# A nanobody against a bacterial CPCC domain

The target, a bacterial cysteine-rich CPCC domain-containing protein, posed a problem of mixed chemistry. Leucines, a proline and a phenylalanine lay among acidic side chains and exposed loop backbone, so a binder covering the nonpolar groups also had to accommodate polar neighbours that would otherwise face water. All structures and binding outcomes here were computed predictions, and none was measured experimentally.

Target sequence: MKKIALNEYCPCCGYNSFDPEKRLELEICQICYWEDDPLQFNDPKLEYSCNLVSLEQAQKNFDEIGVSFHDMKMYCRKITKEDKRNPAW

Starting nanobody: DVQLVESGGGLVQPGGSLRLSCAASGFTDSINVMGWFRQAPGKEREFIGGIKLSTGTTYYAVSVKGRFTISRDNSKNTLYLQMNSLRPEDTAVYYCAALVVENREVAELEMYWGQGTLVTVSS

A model of the two together, with the target as the first chain:
Amino acid sequence: MKKIALNEYCPCCGYNSFDPEKRLELEICQICYWEDDPLQFNDPKLEYSCNLVSLEQAQKNFDEIGVSFHDMKMYCRKITKEDKRNPAW
Amino acid sequence: DVQLVESGGGLVQPGGSLRLSCAASGFTDSINVMGWFRQAPGKEREFIGGIKLSTGTTYYAVSVKGRFTISRDNSKNTLYLQMNSLRPEDTAVYYCAALVVENREVAELEMYWGQGTLVTVSS
Repeated sequence: MKKIALNEYCPCCGYNSFDPEKRLELEICQICYWEDDPLQFNDPKLEYSCNLVSLEQAQKNFDEIGVSFHDMKMYCRKITKEDKRNPAW
Repeated sequence: DVQLVESGGGLVQPGGSLRLSCAASGFTDSINVMGWFRQAPGKEREFIGGIKLSTGTTYYAVSVKGRFTISRDNSKNTLYLQMNSLRPEDTAVYYCAALVVENREVAELEMYWGQGTLVTVSS
């Protein structure tokens, strides 16, 4: 899985969706719909917390279908030129 | 290290209220987030809600939003969970947890857990 950190980049999709000061507060990434769950961030293989899929699986889902979990696709906004992705992603 | 001790669990009837406490001791200045989790028999541990200590911002899982309230006593390093309108499905062992961020750049974190306190909601 991709390297993750407590910064402005979503740990699922790598885009700058988060306020660094509000990490681990269940904010929802607008691009991939990942909820910033402290338990799943601390244990990326954990399933069935605030997100039904693990962070590890959510990263794979995003690479394949552009969303953390397929049921959430309709709630995601499109990526624009204004969005920045983690340079290390 | 951080030590957490929960208290206040017990038997309560549906529709009732209960207040849980979590006393933190040790290196408590290093705690970034505190929160409550619960685990019903045969179920995975479920995040209920938390508080970011630097801002005081509280947040809640959808299953408990509007019924549960997190607060703290700054002078005593104590976190509270006020549970109202309790339902049988709220029956679980409730855990207090503290997240210490060792290094934000490489996501080096440590989670500390209390021993849990049992809440039973039954008529």

Numbering runs sequentially along each chain and follows no antibody scheme. Each mutant was made from, and compared with, the current lead, initially the starting nanobody.

## CDR3 and the target helix

The first mutant, L99->F + L109->K, changed two CDR3 leucines. L99 had grazed target L24, P38 and N42, while L109 had rested against F41 on the target helix. Predicted affinity fell sharply. No reliable pose emerged, so the extra bulk and the new charge could not be judged separately.

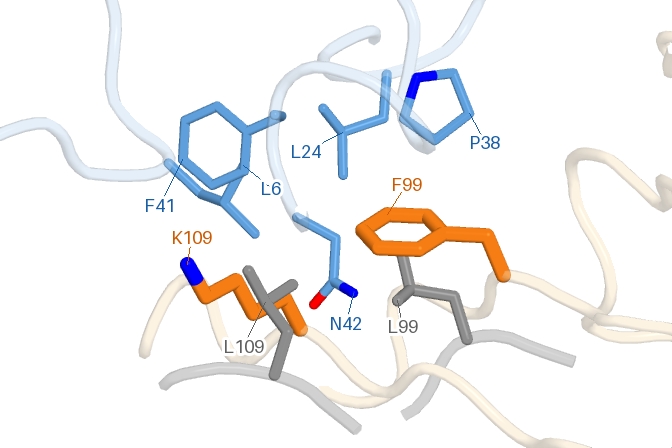
L99->F + L109->K is shown near target L6, L24, P38, F41 and N42, with old side chains gray, new ones orange and target residues blue. Here and below, any dashes link polar atoms that lie close in one sampled model; the description keeps to bonds found in a majority of the models.

L109->K alone replaced the same partner of target F41 while keeping binder L99. It too scored far below the current lead, again without a dependable pose. Lysine was therefore enough to cause a large loss, probably because its charged tip was costly to bury on a nonpolar patch.

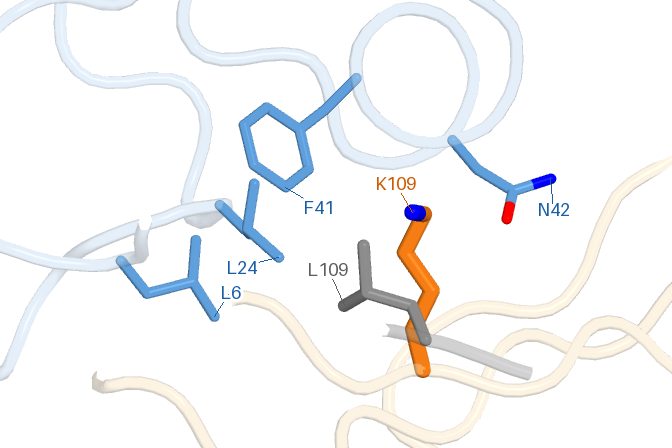
L109->K is shown with target L6, L24, F41 and N42.

## CDR2 and the segment around target E25

Y59->D removed a CDR2 tyrosine that had hydrogen-bonded to the backbone of target L24 and lain against L24, E25 and L26. Predicted binding was about unchanged, and the mutation was not kept. The nanobody adopted a different pose, with D59 against target L52 and F69, so the tie did not show that aspartate could do the tyrosine's job.

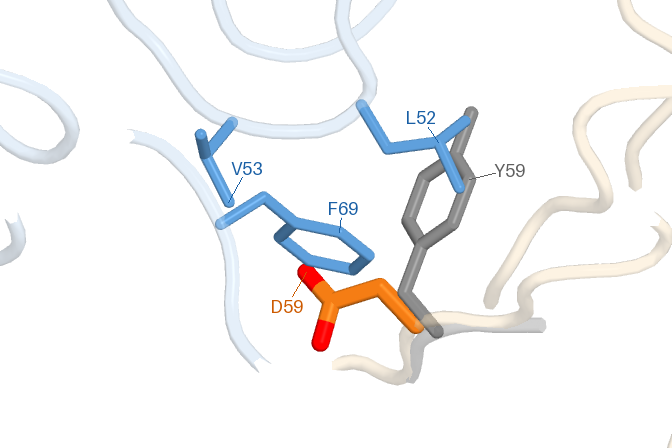
Y59->D is shown near target L52, V53 and F69, with the old binder laid onto the new pose.

L53->I altered a CDR2 residue with no persistent target contact. The mutant was predicted to bind better and became the current lead. I53 made no lasting contact either, but the pose shifted. Binder V33 reached target L39, and binder K52 gained packing on target L26 and a hydrogen bond to the L24 backbone. Binder F37, V101 and A107 let go of target L39, L6 and I4, respectively. The β-branched isoleucine may have acted indirectly, by changing how CDR2 sat.

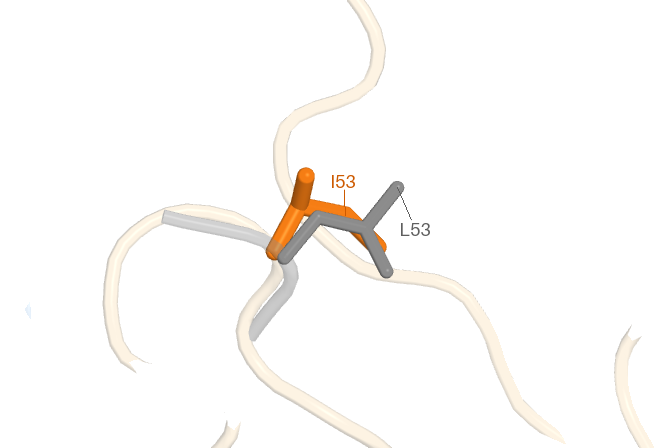
L53->I is shown with the old binder laid onto the new pose and no target residue close enough to draw.

## CDR2 and CDR3 across the site

In Y59->F + L109->I, the tyrosine being replaced now touched target L26 and C50, and the leucine touched target L24, F41 and N42. The pair underperformed in silico. In a shifted pose with rearranged framework contacts, F59 met target E25 and L26, while I109 kept only N42. Branching nearer the backbone may have spoiled the fit at 109, although the missing hydroxyl at 59 could also have mattered.

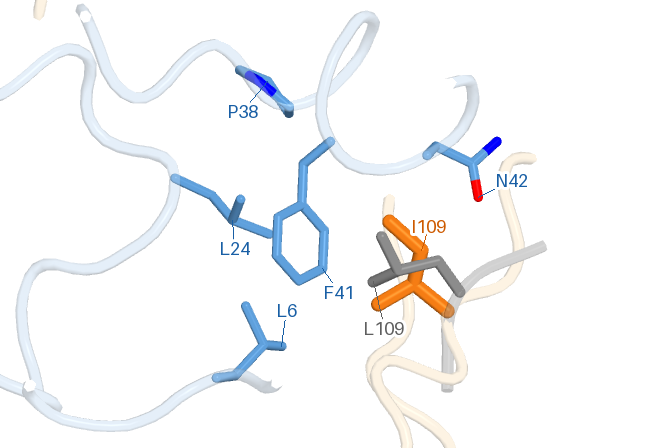
L109->I is shown with target L6, L24, P38, F41 and N42.

S54->R + E102->L changed a CDR2 serine hydrogen-bonded to target E25 and a CDR3 glutamate with no regular target partner. Predicted affinity rose, and both mutations were carried forward. R54 lay against target E25 and formed a salt bridge with it, binder Y59 gained a hydrogen bond to target D37, and L102 remained unengaged. Charge pairing was the likeliest explanation, but neither mutation was tested alone.

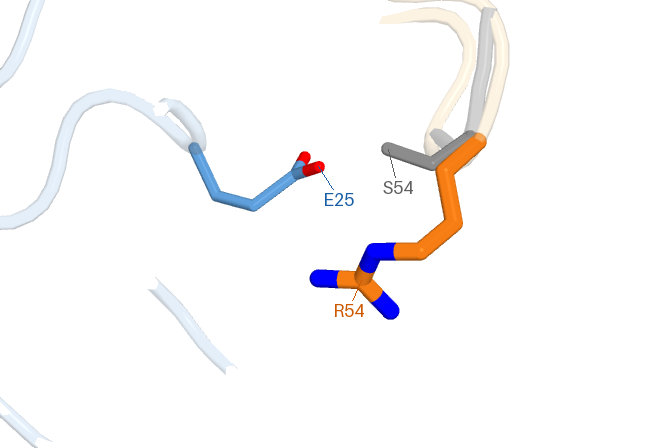
S54->R is shown beside target E25.

L109->Q put an amide where leucine had contacted target L24, F41 and N42. It was expected to hurt binding badly, and no trustworthy pose was found. Since glutamine is neutral, the result suggested that polarity, even without charge, was poorly tolerated here.

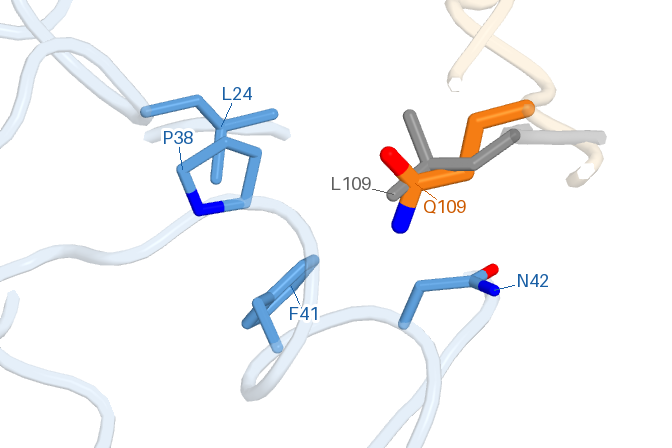
L109->Q is shown near target L24, P38, F41 and N42, with the mutant laid onto the earlier design's pose.

K52->L replaced a CDR2 lysine that had formed a salt bridge with target E25, hydrogen-bonded to the L24 backbone and leaned on E25, L26 and P38. The mutant outperformed the current lead in silico and took its place. Binder L52 kept the packing without either polar bond, and binder Y59 settled against target D37. Leucine probably supplied the useful hydrocarbon surface without the cost of desolvating an amine, while binder R54 was still there to pair with target E25.

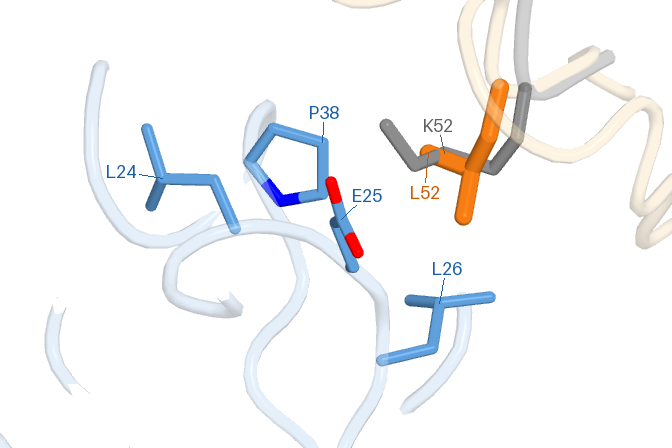
K52->L is shown with target L24, E25, L26 and P38.

L109->H introduced an imidazole in place of the leucine spanning target L24, F41 and N42. It was predicted to bind far worse. H109 touched and hydrogen-bonded to target N42 but lost L24 and F41, while binder A107 picked up target I4. The new bond apparently could not repay the lost nonpolar packing.

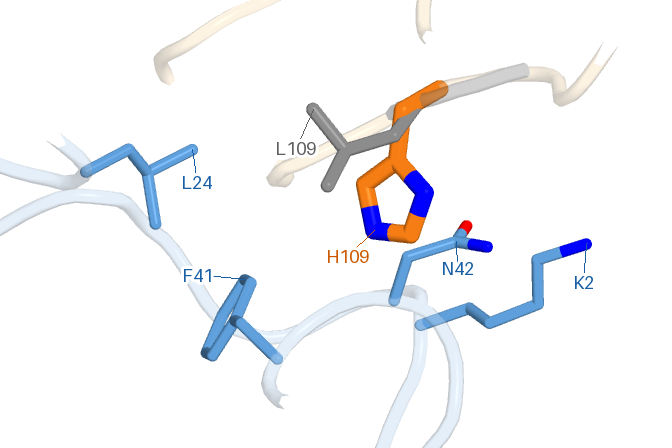
L109->H is shown with target K2, L24, F41 and N42.

L52->K + R104->W restored lysine where leucine had covered target E25, L26 and P38, and replaced a CDR3 arginine that had touched target L6 and hydrogen-bonded to the P20 backbone. Predicted affinity fell steeply. K52 recovered its former polar bonds. W104 lay against target L6 and R23 and made a main-chain hydrogen bond with L6, but the P20 bond was gone. Binder F37 and L109 also lost target L39 and L24, respectively. The drop exceeded the earlier difference between lysine and leucine, suggesting that tryptophan added to the cost.

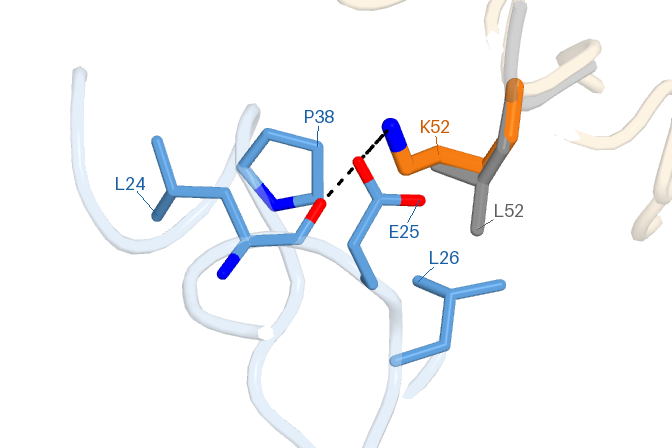
L52->K is shown with target L24, E25, L26 and P38.

T57->V exchanged a hydroxyl for a methyl on a CDR2 residue that only brushed target L26. The mutant scored about level with the current lead and was not retained. Valine made the same glancing contact, presumably too marginal for its polarity to matter.

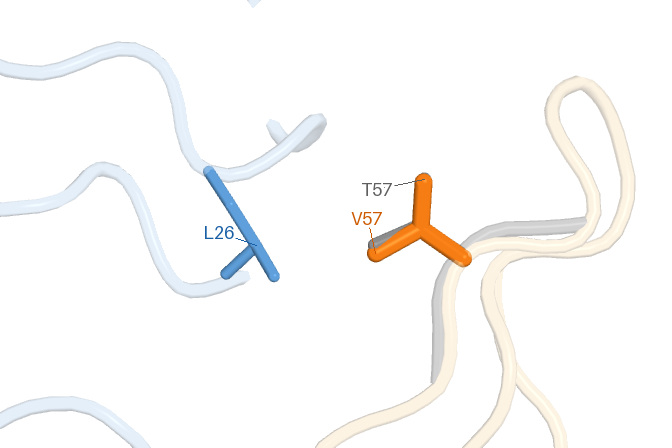
T57->V is shown beside target L26.

## The surface around target P38 and L39

L99->P changed a CDR3 leucine that by now sat against target P38, L39 and N42. It scored far below the current lead and gave no credible pose. Proline has less reach, lacks a backbone NH and restricts the chain, so it may have both removed packing and distorted the base of the loop.

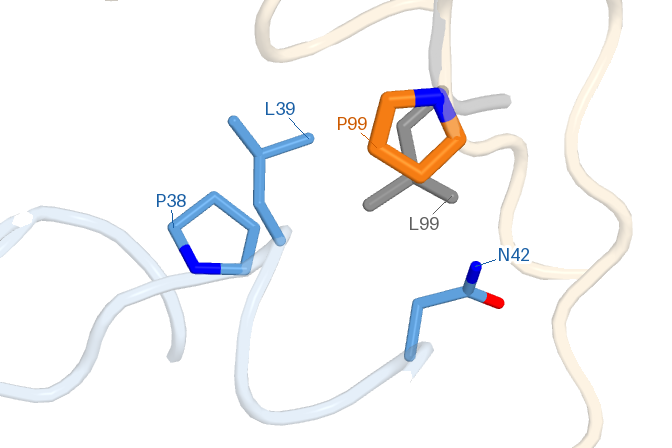
L99->P is shown with target P38, L39 and N42.

V33->Y enlarged a CDR1 residue in contact with target P38 and L39. The mutant was predicted to bind much worse. Y33 kept both partners, while binder Y59 lost its packing against target D37. Crowding was plausible, but the contacts alone did not explain so large a loss.

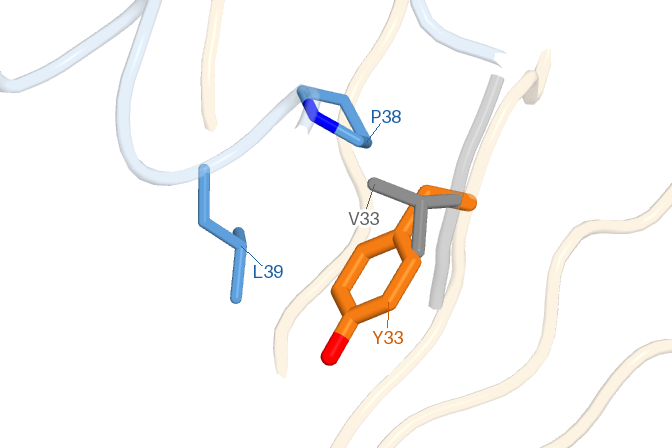
V33->Y is shown with target P38 and L39.

L52->Y + R104->W put aromatics in place of the leucine on target E25, L26 and P38 and the arginine on target L6 and P20. The combination underperformed heavily in silico. Y52 touched target L26, P38 and C50 and hydrogen-bonded to D37, whereas binder Y59 lost its hold on D37 and binder F37 left target L39. W104 met target L6 and L24 without bonding to P20. The new tyrosine may have displaced Y59, but the tryptophan was shared with an earlier large loss, and neither could be blamed alone.

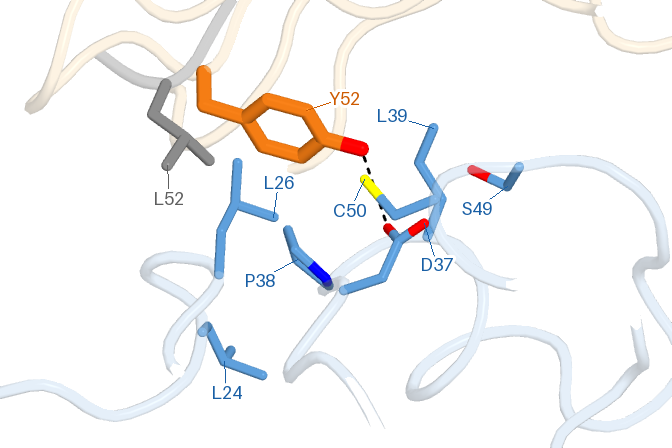
L52->Y is shown with target L24, L26, D37, P38, L39, S49 and C50.

## The CDR3 and CDR1 edges

E105->D + E108->F changed two CDR3 glutamates, the first skimming target A5 and the second lacking a stable contact. Predicted affinity hardly moved, and the current lead stood. D105 lightly touched target I4 and A5, and F108 found no partner, so both positions seemed peripheral.

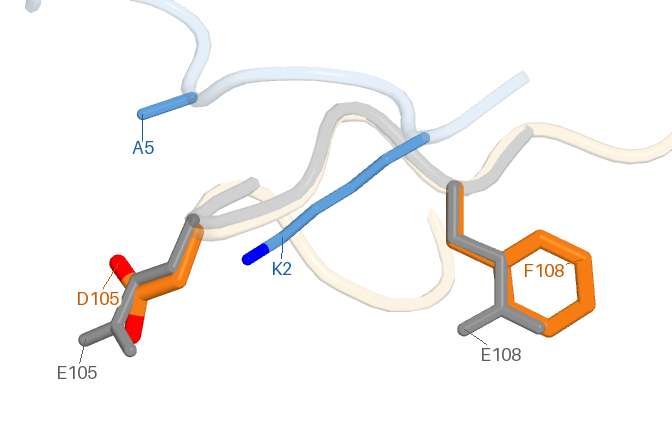
E105->D + E108->F is shown with target K2 and A5.

N32->Y replaced a CDR1 asparagine that had rested on target P38. It was expected to hurt binding. Y32 retained P38 and added contact with target L24 and a hydrogen bond to the R23 backbone. These gains did not account for the outcome, though fitting the larger ring may have carried a cost.

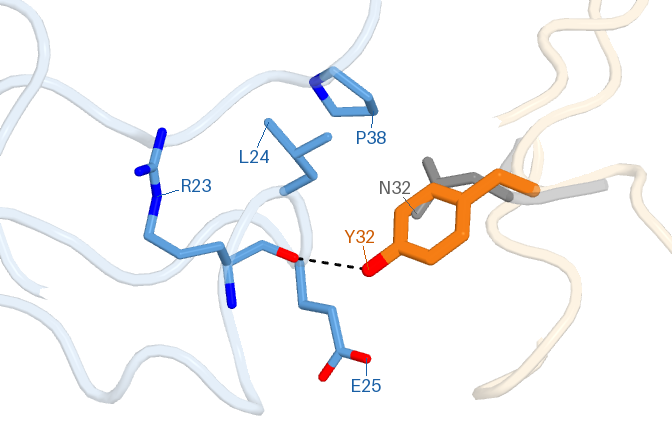
N32->Y is shown with target R23, L24, E25 and P38.

## The whole interface

The best design carried K52->L + L53->I + S54->R + E102->L and was predicted to bind far better than the start, with a confidently modelled interface.

Final nanobody: DVQLVESGGGLVQPGGSLRLSCAASGFTDSINVMGWFRQAPGKEREFIGGILIRTGTTYYAVSVKGRFTISRDNSKNTLYLQMNSLRPEDTAVYYCAALVVLNREVAELEMYWGQGTLVTVSS

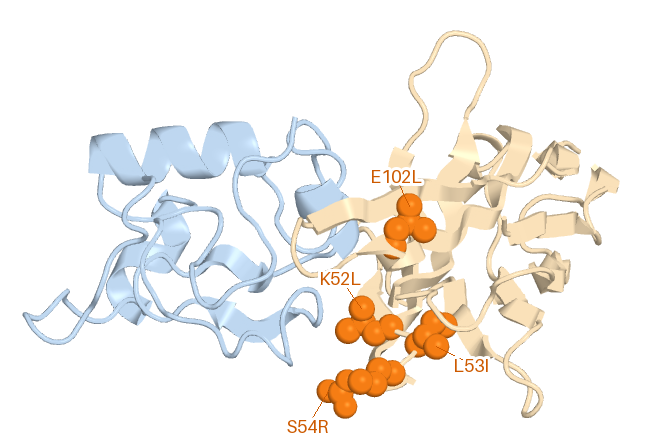
The final complex is shown with the target pale blue, the binder pale orange and side chains that differ from the start as orange spheres.

The predictions favored closely fitted nonpolar side chains over the target helix. The clearest preference was for leucine at binder 109, against target L24, F41 and N42. Binder V33 and L99 covered target P38 and L39, with binder F37, F47 and M111, none of them varied, also surrounding L39. In CDR2, the favored set was leucine at 52, isoleucine at 53 and, less certainly, arginine at 54 facing target E25. Binder Y59 and R104 supplied hydrogen bonds to target D37 and the P20 backbone, though neither was shown to be essential.

The predictions argued against polar or charged residues at binder 109, proline at 99, tyrosine at 32 or 33, and the combinations containing tryptophan at 104. Positions 57, 105 and 108 tolerated the changes tried. Overall, modelled binding benefited more from preserving snug hydrophobic packing than from adding bulk or an extra hydrogen bond.